# Minibinder variants against the bacterial ribonuclease P protein

The target was the protein component of bacterial ribonuclease P, the enzyme that matures the 5′ ends of tRNAs. Its binding site combined the face of a helix with a largely hydrophobic patch of β-sheet, bordered by basic side chains.

Target sequence: MRLVASRRYPKRVRLCRRSEVARIFQHGSCKGLGLISIKYLISSCSESRFLVTVSKRAGNAPSRNRLKRLLREAIRHHQHQICQPVDVCFMITKKPQRPVEQTYIESSVHQAFQFLNAQTAED

Starting binder, 86 residues: SVNKEIDRRTAELMARYGGADLSDPKQLAEVIEGMIDILLLQFDIKDTPAFRQKMFNEILEEQRKHGLKSVKNFFMFIVIFMDDNQ

Computed backbone of the complex, before any changes:
């Protein structure tokens, strides 16, 4: 039975088709940004798509949910910077060594989009 | 810790099966069984024959649909969807 899938982002940005994610893992590149890592690919669609994942290894459910919320908010704030559509999986796969501040997540996501713009070379 | 044990088992899986031919049914089955051992630990799932068989069939079907060639990427793909679909 299929659940309603798109409640957190614009519905096209949050659509998690397994084939699209599989393509990112088969063909994409990886970049580490401290606590956050991304796996990314130039999108074949006209809009960027994002997946946020926080591993169960990163903490208890409240902590993981907070990290997911902070990541999604930061992506929403910064995605306008992207000049060419990208498919990106934002990942936290390890336990933070100290409490994670919102400004750290915002800065990391900003850096991710600056990096992605350089990789997609609009000019 | 549990995280260190997961990392050790993941490294062992990659050392043992990282070059496996995932188009070979026997090698694929061995890879999937090894992945399940780690996933049950990582997601704190009780190891029962019925659930293990269900996981095996679902993972096998995902590979049949997508044809991932790298064991590392195949494992990470499965982990991502288990994390996201809880």
């Amino acid at each position: 039975m299929r659940l309603v899938a798109s409640r957190r982002y614009p519905k096209r940005v949050r659509l998690c088709r397994r084939s699209e994610v599989a393509r990112i893992f088969q063909h994409g590149s990886c970049k580490g940004l401290g606590l956050i890592s991304i796996k990314y690919l130039i999108s074949s669609c006209s809009e960027s798509r994002f997946l946020v994942t926080v591993s169960k290894r990163a903490g208890n459910a409240p902590s993981r949910n907070r990290l997911k919320r902070l990541l999604r908010e930061a992506i929403r704030h910064h995605q306008h910077q992207i000049c060419q559509p990208v498919d990106v999986c934002f990942m936290i796969t390890k336990k933070p060594q100290r409490p994670v501040e919102q400004t750290y997540i915002e800065s990391s996501v900003h850096q991710a989009f600056q990096f992605l713009n350089a990789q997609t070379a609009e000019d | 810790s549990v995280n260190k044990e997961i990392d050790r088992r993941t490294a062992e899986l990659m050392a043992r099966y990282g070059g496996a031919d995932l188009s070979d049914p026997k090698q694929l089955a061995e890879v999937i069984e090894g992945m399940i051992d780690i996933l049950l630990l990582q997601f704190d799932i009780k190891d029962t024959p019925a659930f293990r068989q269900k996981m095996f069939n679902e993972i096998l079907e995902e590979q049949r649909k997508h044809g991932l060639k790298s064991v590392k990427n195949f494992f990470m793909f499965i982990v991502i969807f288990m994390d996201d679909n809880q």

Binder helix 4 lay across target V21, A22, F25, T53 and M91. Helix 3 and the following loop met target R18, S19, A22 and Q26, while helices 1 and 2 gathered around target R57. All structures and binding outcomes here were predicted in silico, not measured. Each mutant was made from, and compared with, the parent sequence, meaning the best binder up to that point.

## Helix 4 and its surroundings

Introduced into the parent sequence, L68N+D84W produced a predicted loss in binding. Binder loop residue L68 had rested against target Q26, and D84 on helix 4 had grazed target L51 and V52. The mutant could not be placed reliably, so either the polar loop residue or the bulky tryptophan could have been responsible.

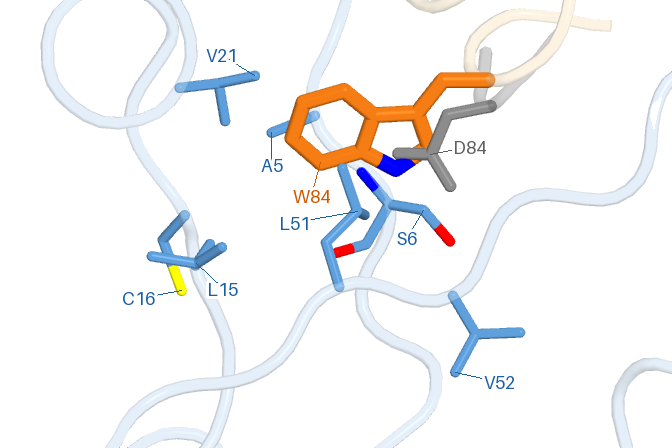
D84W near target L15, V21, L51 and V52, with the old side chain gray, the new one orange and target residues blue. In every panel, a dashed line is a polar contact in that particular model; the discussion ignores those that don't recur across predictions.

Predicted affinity after F77Y stood about level with that of the parent sequence. On helix 4, the tyrosine kept the phenylalanine's contacts with target V21 and A22 and also reached F25. Either aromatic ring seemed to serve, and the edit was not kept.

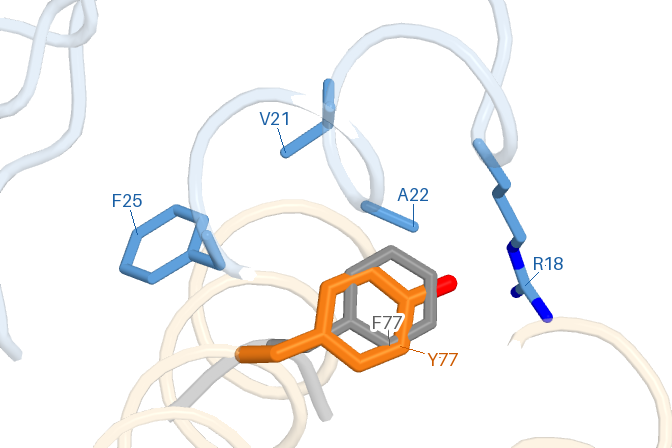
F77Y beside target R18, V21, A22 and F25.

Model output for F43E+D84A showed impaired binding and no dependable arrangement of the complex. Binder F43, on helix 2, had only brushed target K56, and D84 was similarly peripheral. Such light contacts did not explain the loss.

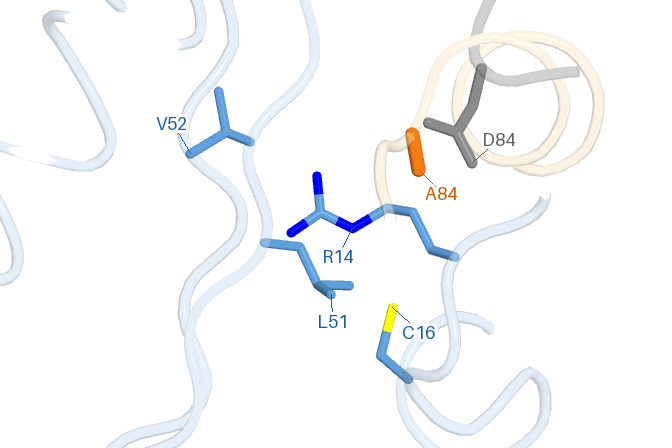
D84A near target R14, C16, L51 and V52.

D7Y+M76E was expected to weaken binding greatly. Binder D7, on helix 1, had formed a salt bridge with target R57, and M76, on helix 4, had lain against target F25. The mutant's position was uncertain, but removing a charge pair and putting a carboxylate beside an aromatic ring were both plausible costs.

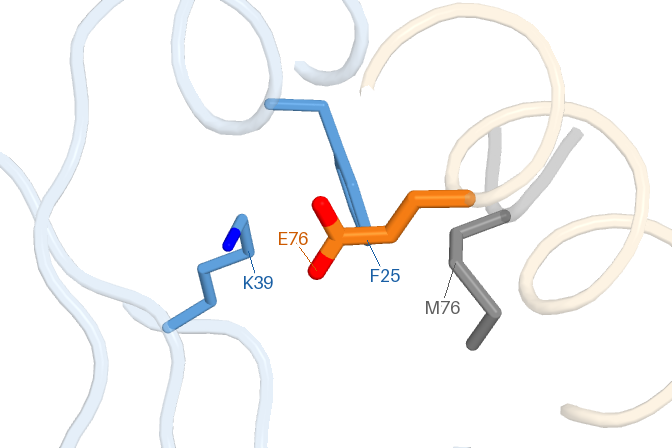
M76E, overlaid on the parent's pose, with target F25 and K39.

The modelled outcome of I6V+D84E for engagement of the target was essentially no change. The shorter valine on helix 1 kept only a glancing contact with target R57, and binder N3 lost its backbone hydrogen bond to that residue. Binder E84 stayed marginal, skimming target V52 and T53. Neither edit was retained.

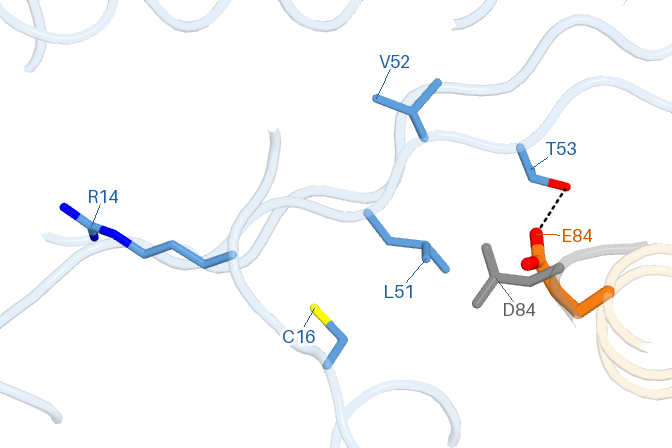
D84E near target L51, V52 and T53.

## The R57 edge and the central face

Introduced alone into the parent sequence, I6E produced a computed loss in binding. The isoleucine had leaned on target R57. Although glutamate could in principle pair with arginine, no reliable complex emerged, suggesting that nonpolar packing suited this position better than an added charge.

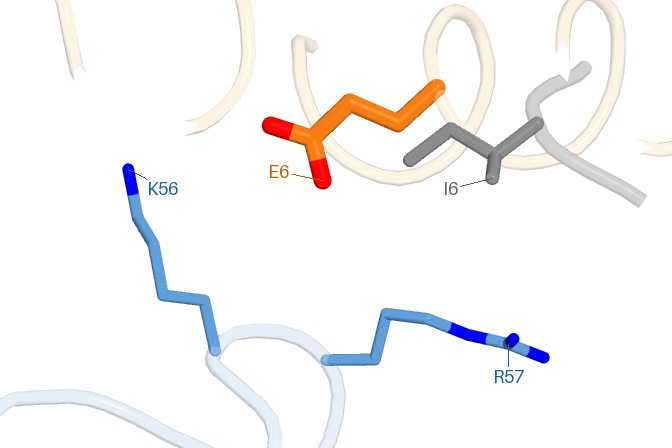
I6E beside target K56 and R57.

Predicted affinity after Q42Y+I80H stood below that of the parent sequence. Binder Q42, on helix 2, had touched target R57, while I80, on helix 4, had sat among target F25, T53 and M91. The new contacts were unresolved. Histidine may have been too polar for that patch, although the tyrosine could also have interfered.

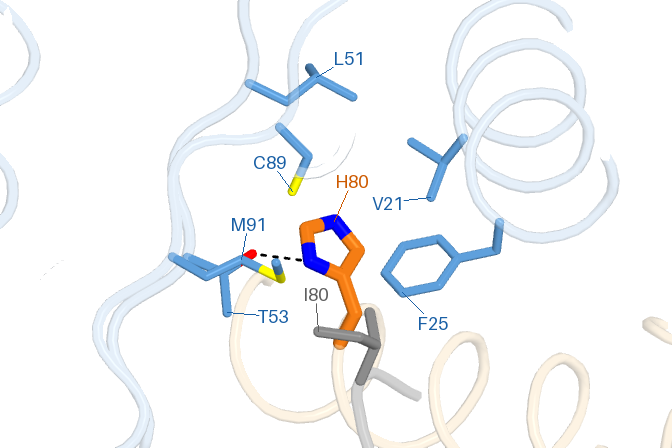
I80H among target V21, F25, L51, T53, C89 and M91.

Model output for N3L+F77R showed severely impaired binding, with no trustworthy placement. Binder N3, on helix 1, had made a backbone hydrogen bond to target R57, and F77 had covered target V21 and A22. Arginine probably fitted poorly over these nonpolar residues on an already basic target.

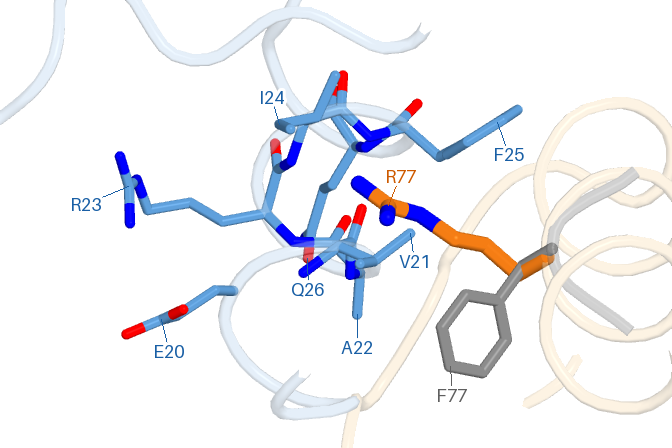
F77R, overlaid on the parent's pose, with target V21, A22, R23 and F25.

G67A+N73E was expected to weaken binding. Binder G67 had lightly touched target Q26, and N73, on helix 4, had hydrogen-bonded to the backbone of target F25. The new geometry was uncertain. Alanine may have strained the loop, or the loss of asparagine's hydrogen-bond donor may have mattered.

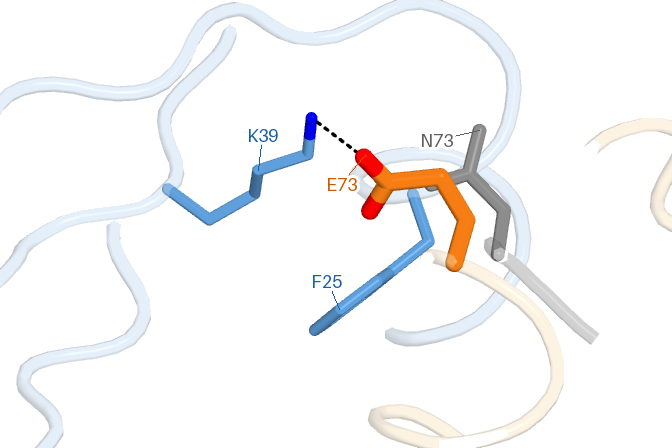
N73E beside target F25 and K39.

The computed outcome of N3L alone for engagement of the target was a loss. The complex became ill defined, suggesting that a polar residue helped secure target R57. The loss was smaller than with N3L+F77R, implying that the arginine had carried its own cost.

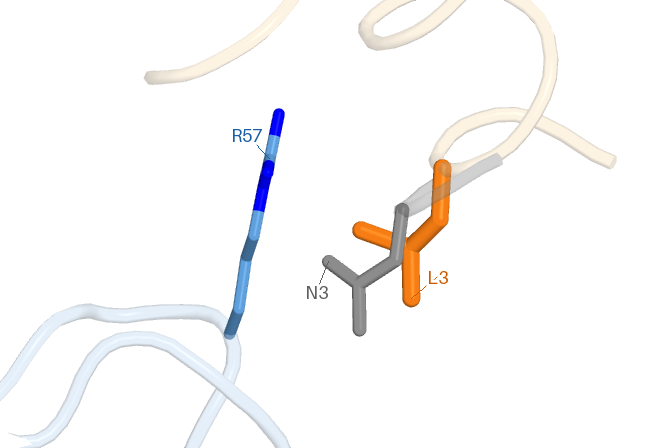
N3L beside target R57.

Introduced into the parent sequence, D44K+F77R produced a large predicted loss in binding, with no settled placement. Binder loop residue D44 had lacked any consistent target contact, so suspicion again fell on arginine over target V21 and A22. The charge reversal at position 44 may have added repulsion.

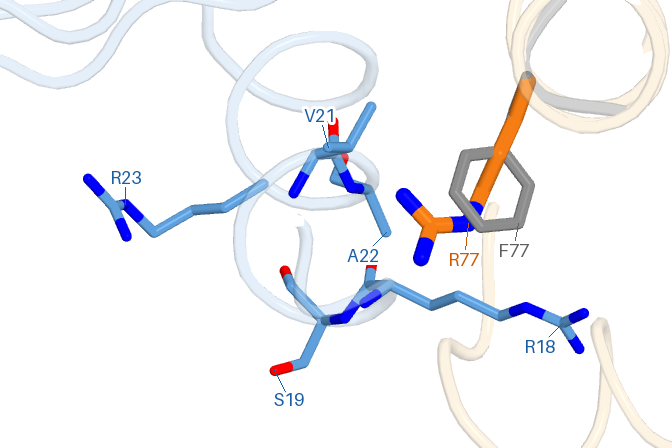
F77R, overlaid on the parent's pose, with target R18, V21, A22 and R23.

Modelled affinity after I6Y+D83G stood below that of the parent sequence. Binder I6 had flanked target R57, and D83, on helix 4, had hydrogen-bonded to the backbone of target K56. The mutant's contacts were unclear. Glycine removed that bonding side chain and may have loosened the helix, while tyrosine may have crowded the target arginine.

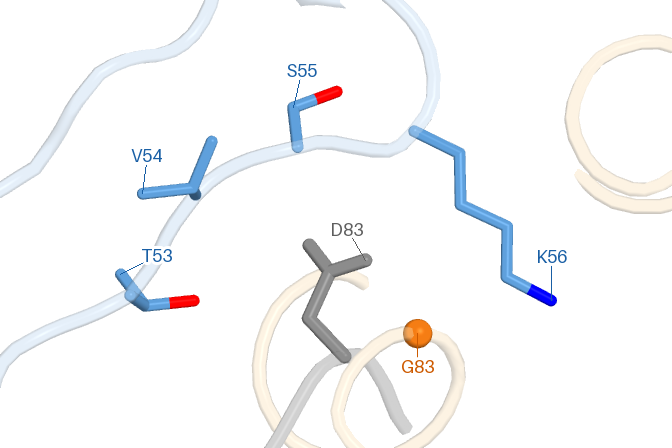
D83G beside target T53, V54, S55 and K56.

## The sheet patch and the target helix

Model output for L68F+I80F showed greatly improved binding. Binder F68 extended the loop's contact from target Q26 to A22 and F25. Binder F80 kept target F25, T53 and M91 and also reached V21, L51 and C89. Elsewhere, binder H66 gained a backbone hydrogen bond to target Q26, and binder D84 a salt bridge with target R17. The larger rings apparently covered the hydrophobic surface more fully, though their shares were not separated. This mutant became the parent sequence.

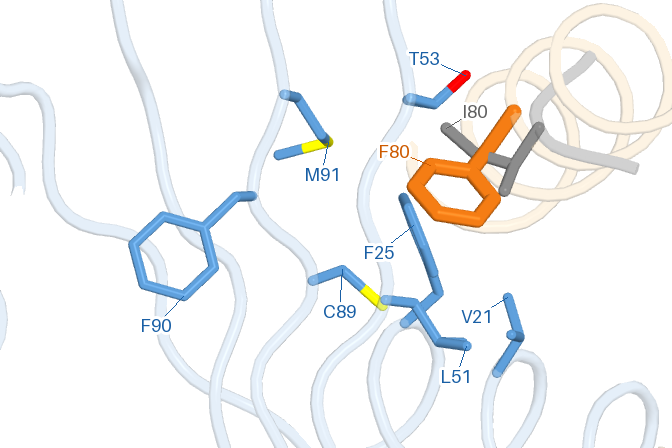
I80F among target V21, F25, L51, T53, C89 and M91.

F81M was expected to improve binding. In the parent sequence, F81 on helix 4 had rested on target R18, whereas methionine reached V21 as well. Its flexible chain may have settled more easily beside the enlarged binder residue 80. The edit was carried forward.

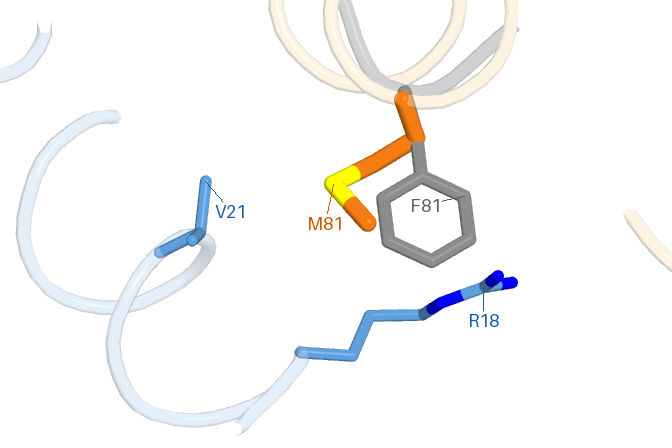
F81M beside target R18 and V21.

The predicted outcome of H66F+D84L for engagement of the target was an improvement. On helix 3, F66 kept the histidine's contacts with target S19, A22 and Q26 and added R18. Binder L84 settled against target T53, which aspartate had only grazed. Binder D83 also gained contact with T53, while binder F43 lost its packing against target K56. Extra nonpolar coverage at either position could have accounted for the gain, and both edits were kept.

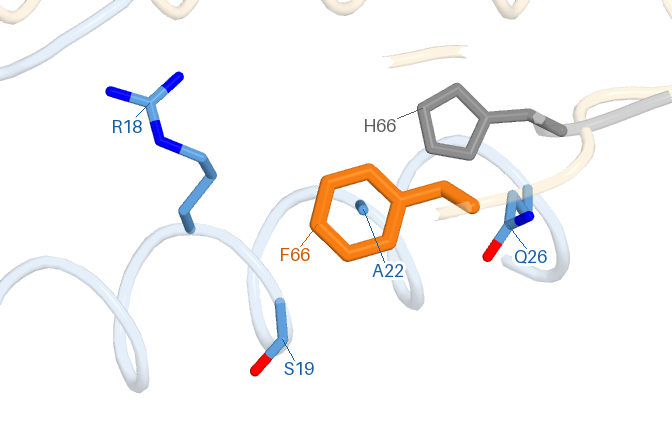
H66F beside target R18, S19, A22 and Q26.

Introduced into this parent sequence, F68L+F80V produced a large computed loss in binding. Binder L68 gave up target A22, and V80 retained only target F25 and T53. Binder F66 lost its hydrogen bond to target Q26, and D83 its contact with target T53. New contacts between binder K69 and target Q26 evidently could not offset the smaller side chains.

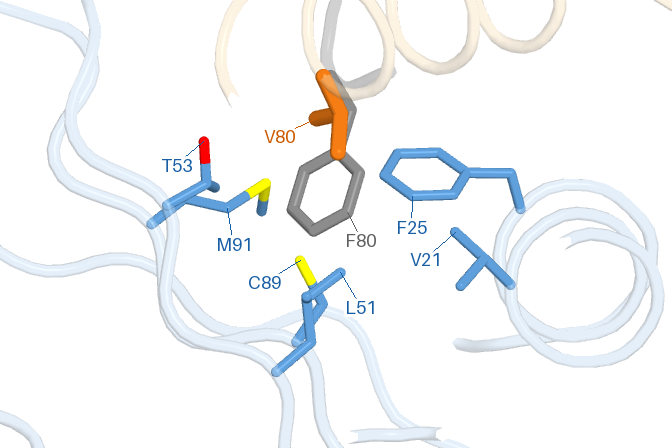
F80V among target V21, F25, L51, T53, C89 and M91.

Predicted affinity after F80L stood below that of the parent sequence. Leucine still met target F25, T53, C89 and M91 but missed V21 and L51, and binder D83 again lost target T53. This single edit suggested that the ring's breadth mattered beyond hydrophobicity alone.

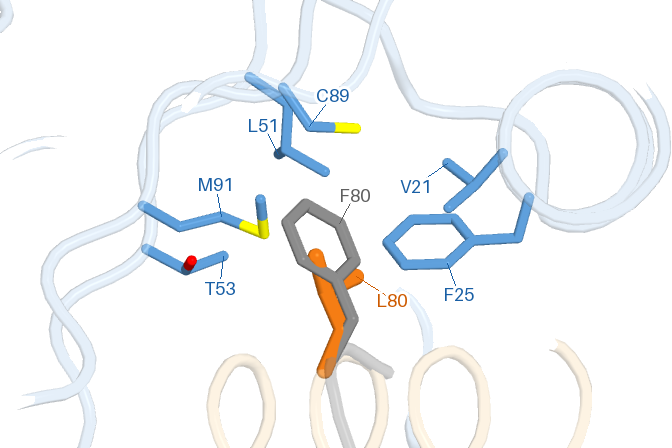
F80L among target V21, F25, L51, T53, C89 and M91.

## The whole interface

The best design carried H66F+L68F+I80F+F81M+D84L. It was predicted to bind far better than the starting binder, with a confidently modelled interface.

Its sequence: SVNKEIDRRTAELMARYGGADLSDPKQLAEVIEGMIDILLLQFDIKDTPAFRQKMFNEILEEQRKFGFKSVKNFFMFIVFMMDLNQ

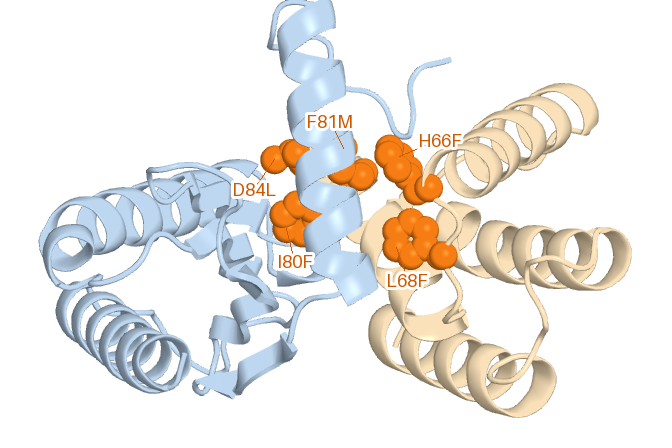
The final complex, with the target pale blue, the binder pale orange and side chains that differ from the start as orange spheres.

The predictions favored a broad hydrophobic center: phenylalanine at binder position 80 spanning the target's helix and sheet, an aromatic ring at 77 over target V21 and A22, and flexible methionine at 81. The best design also retained M76 against target F25 and used F66, F68 and L84, which had been favored only within paired edits.

Around that center, the predictions favored keeping binder N3 and an aliphatic residue at 6 beside target R57. The salt bridges from binder D7 and E62 to target R57 and R18 persisted, as did hydrogen bonds from binder N73 and D83 to the target backbone, although none was tested alone. The choices to avoid were smaller aliphatic residues at binder position 80, glutamate at 6, leucine at 3 and, judging from paired edits, charged side chains at 76 or 77.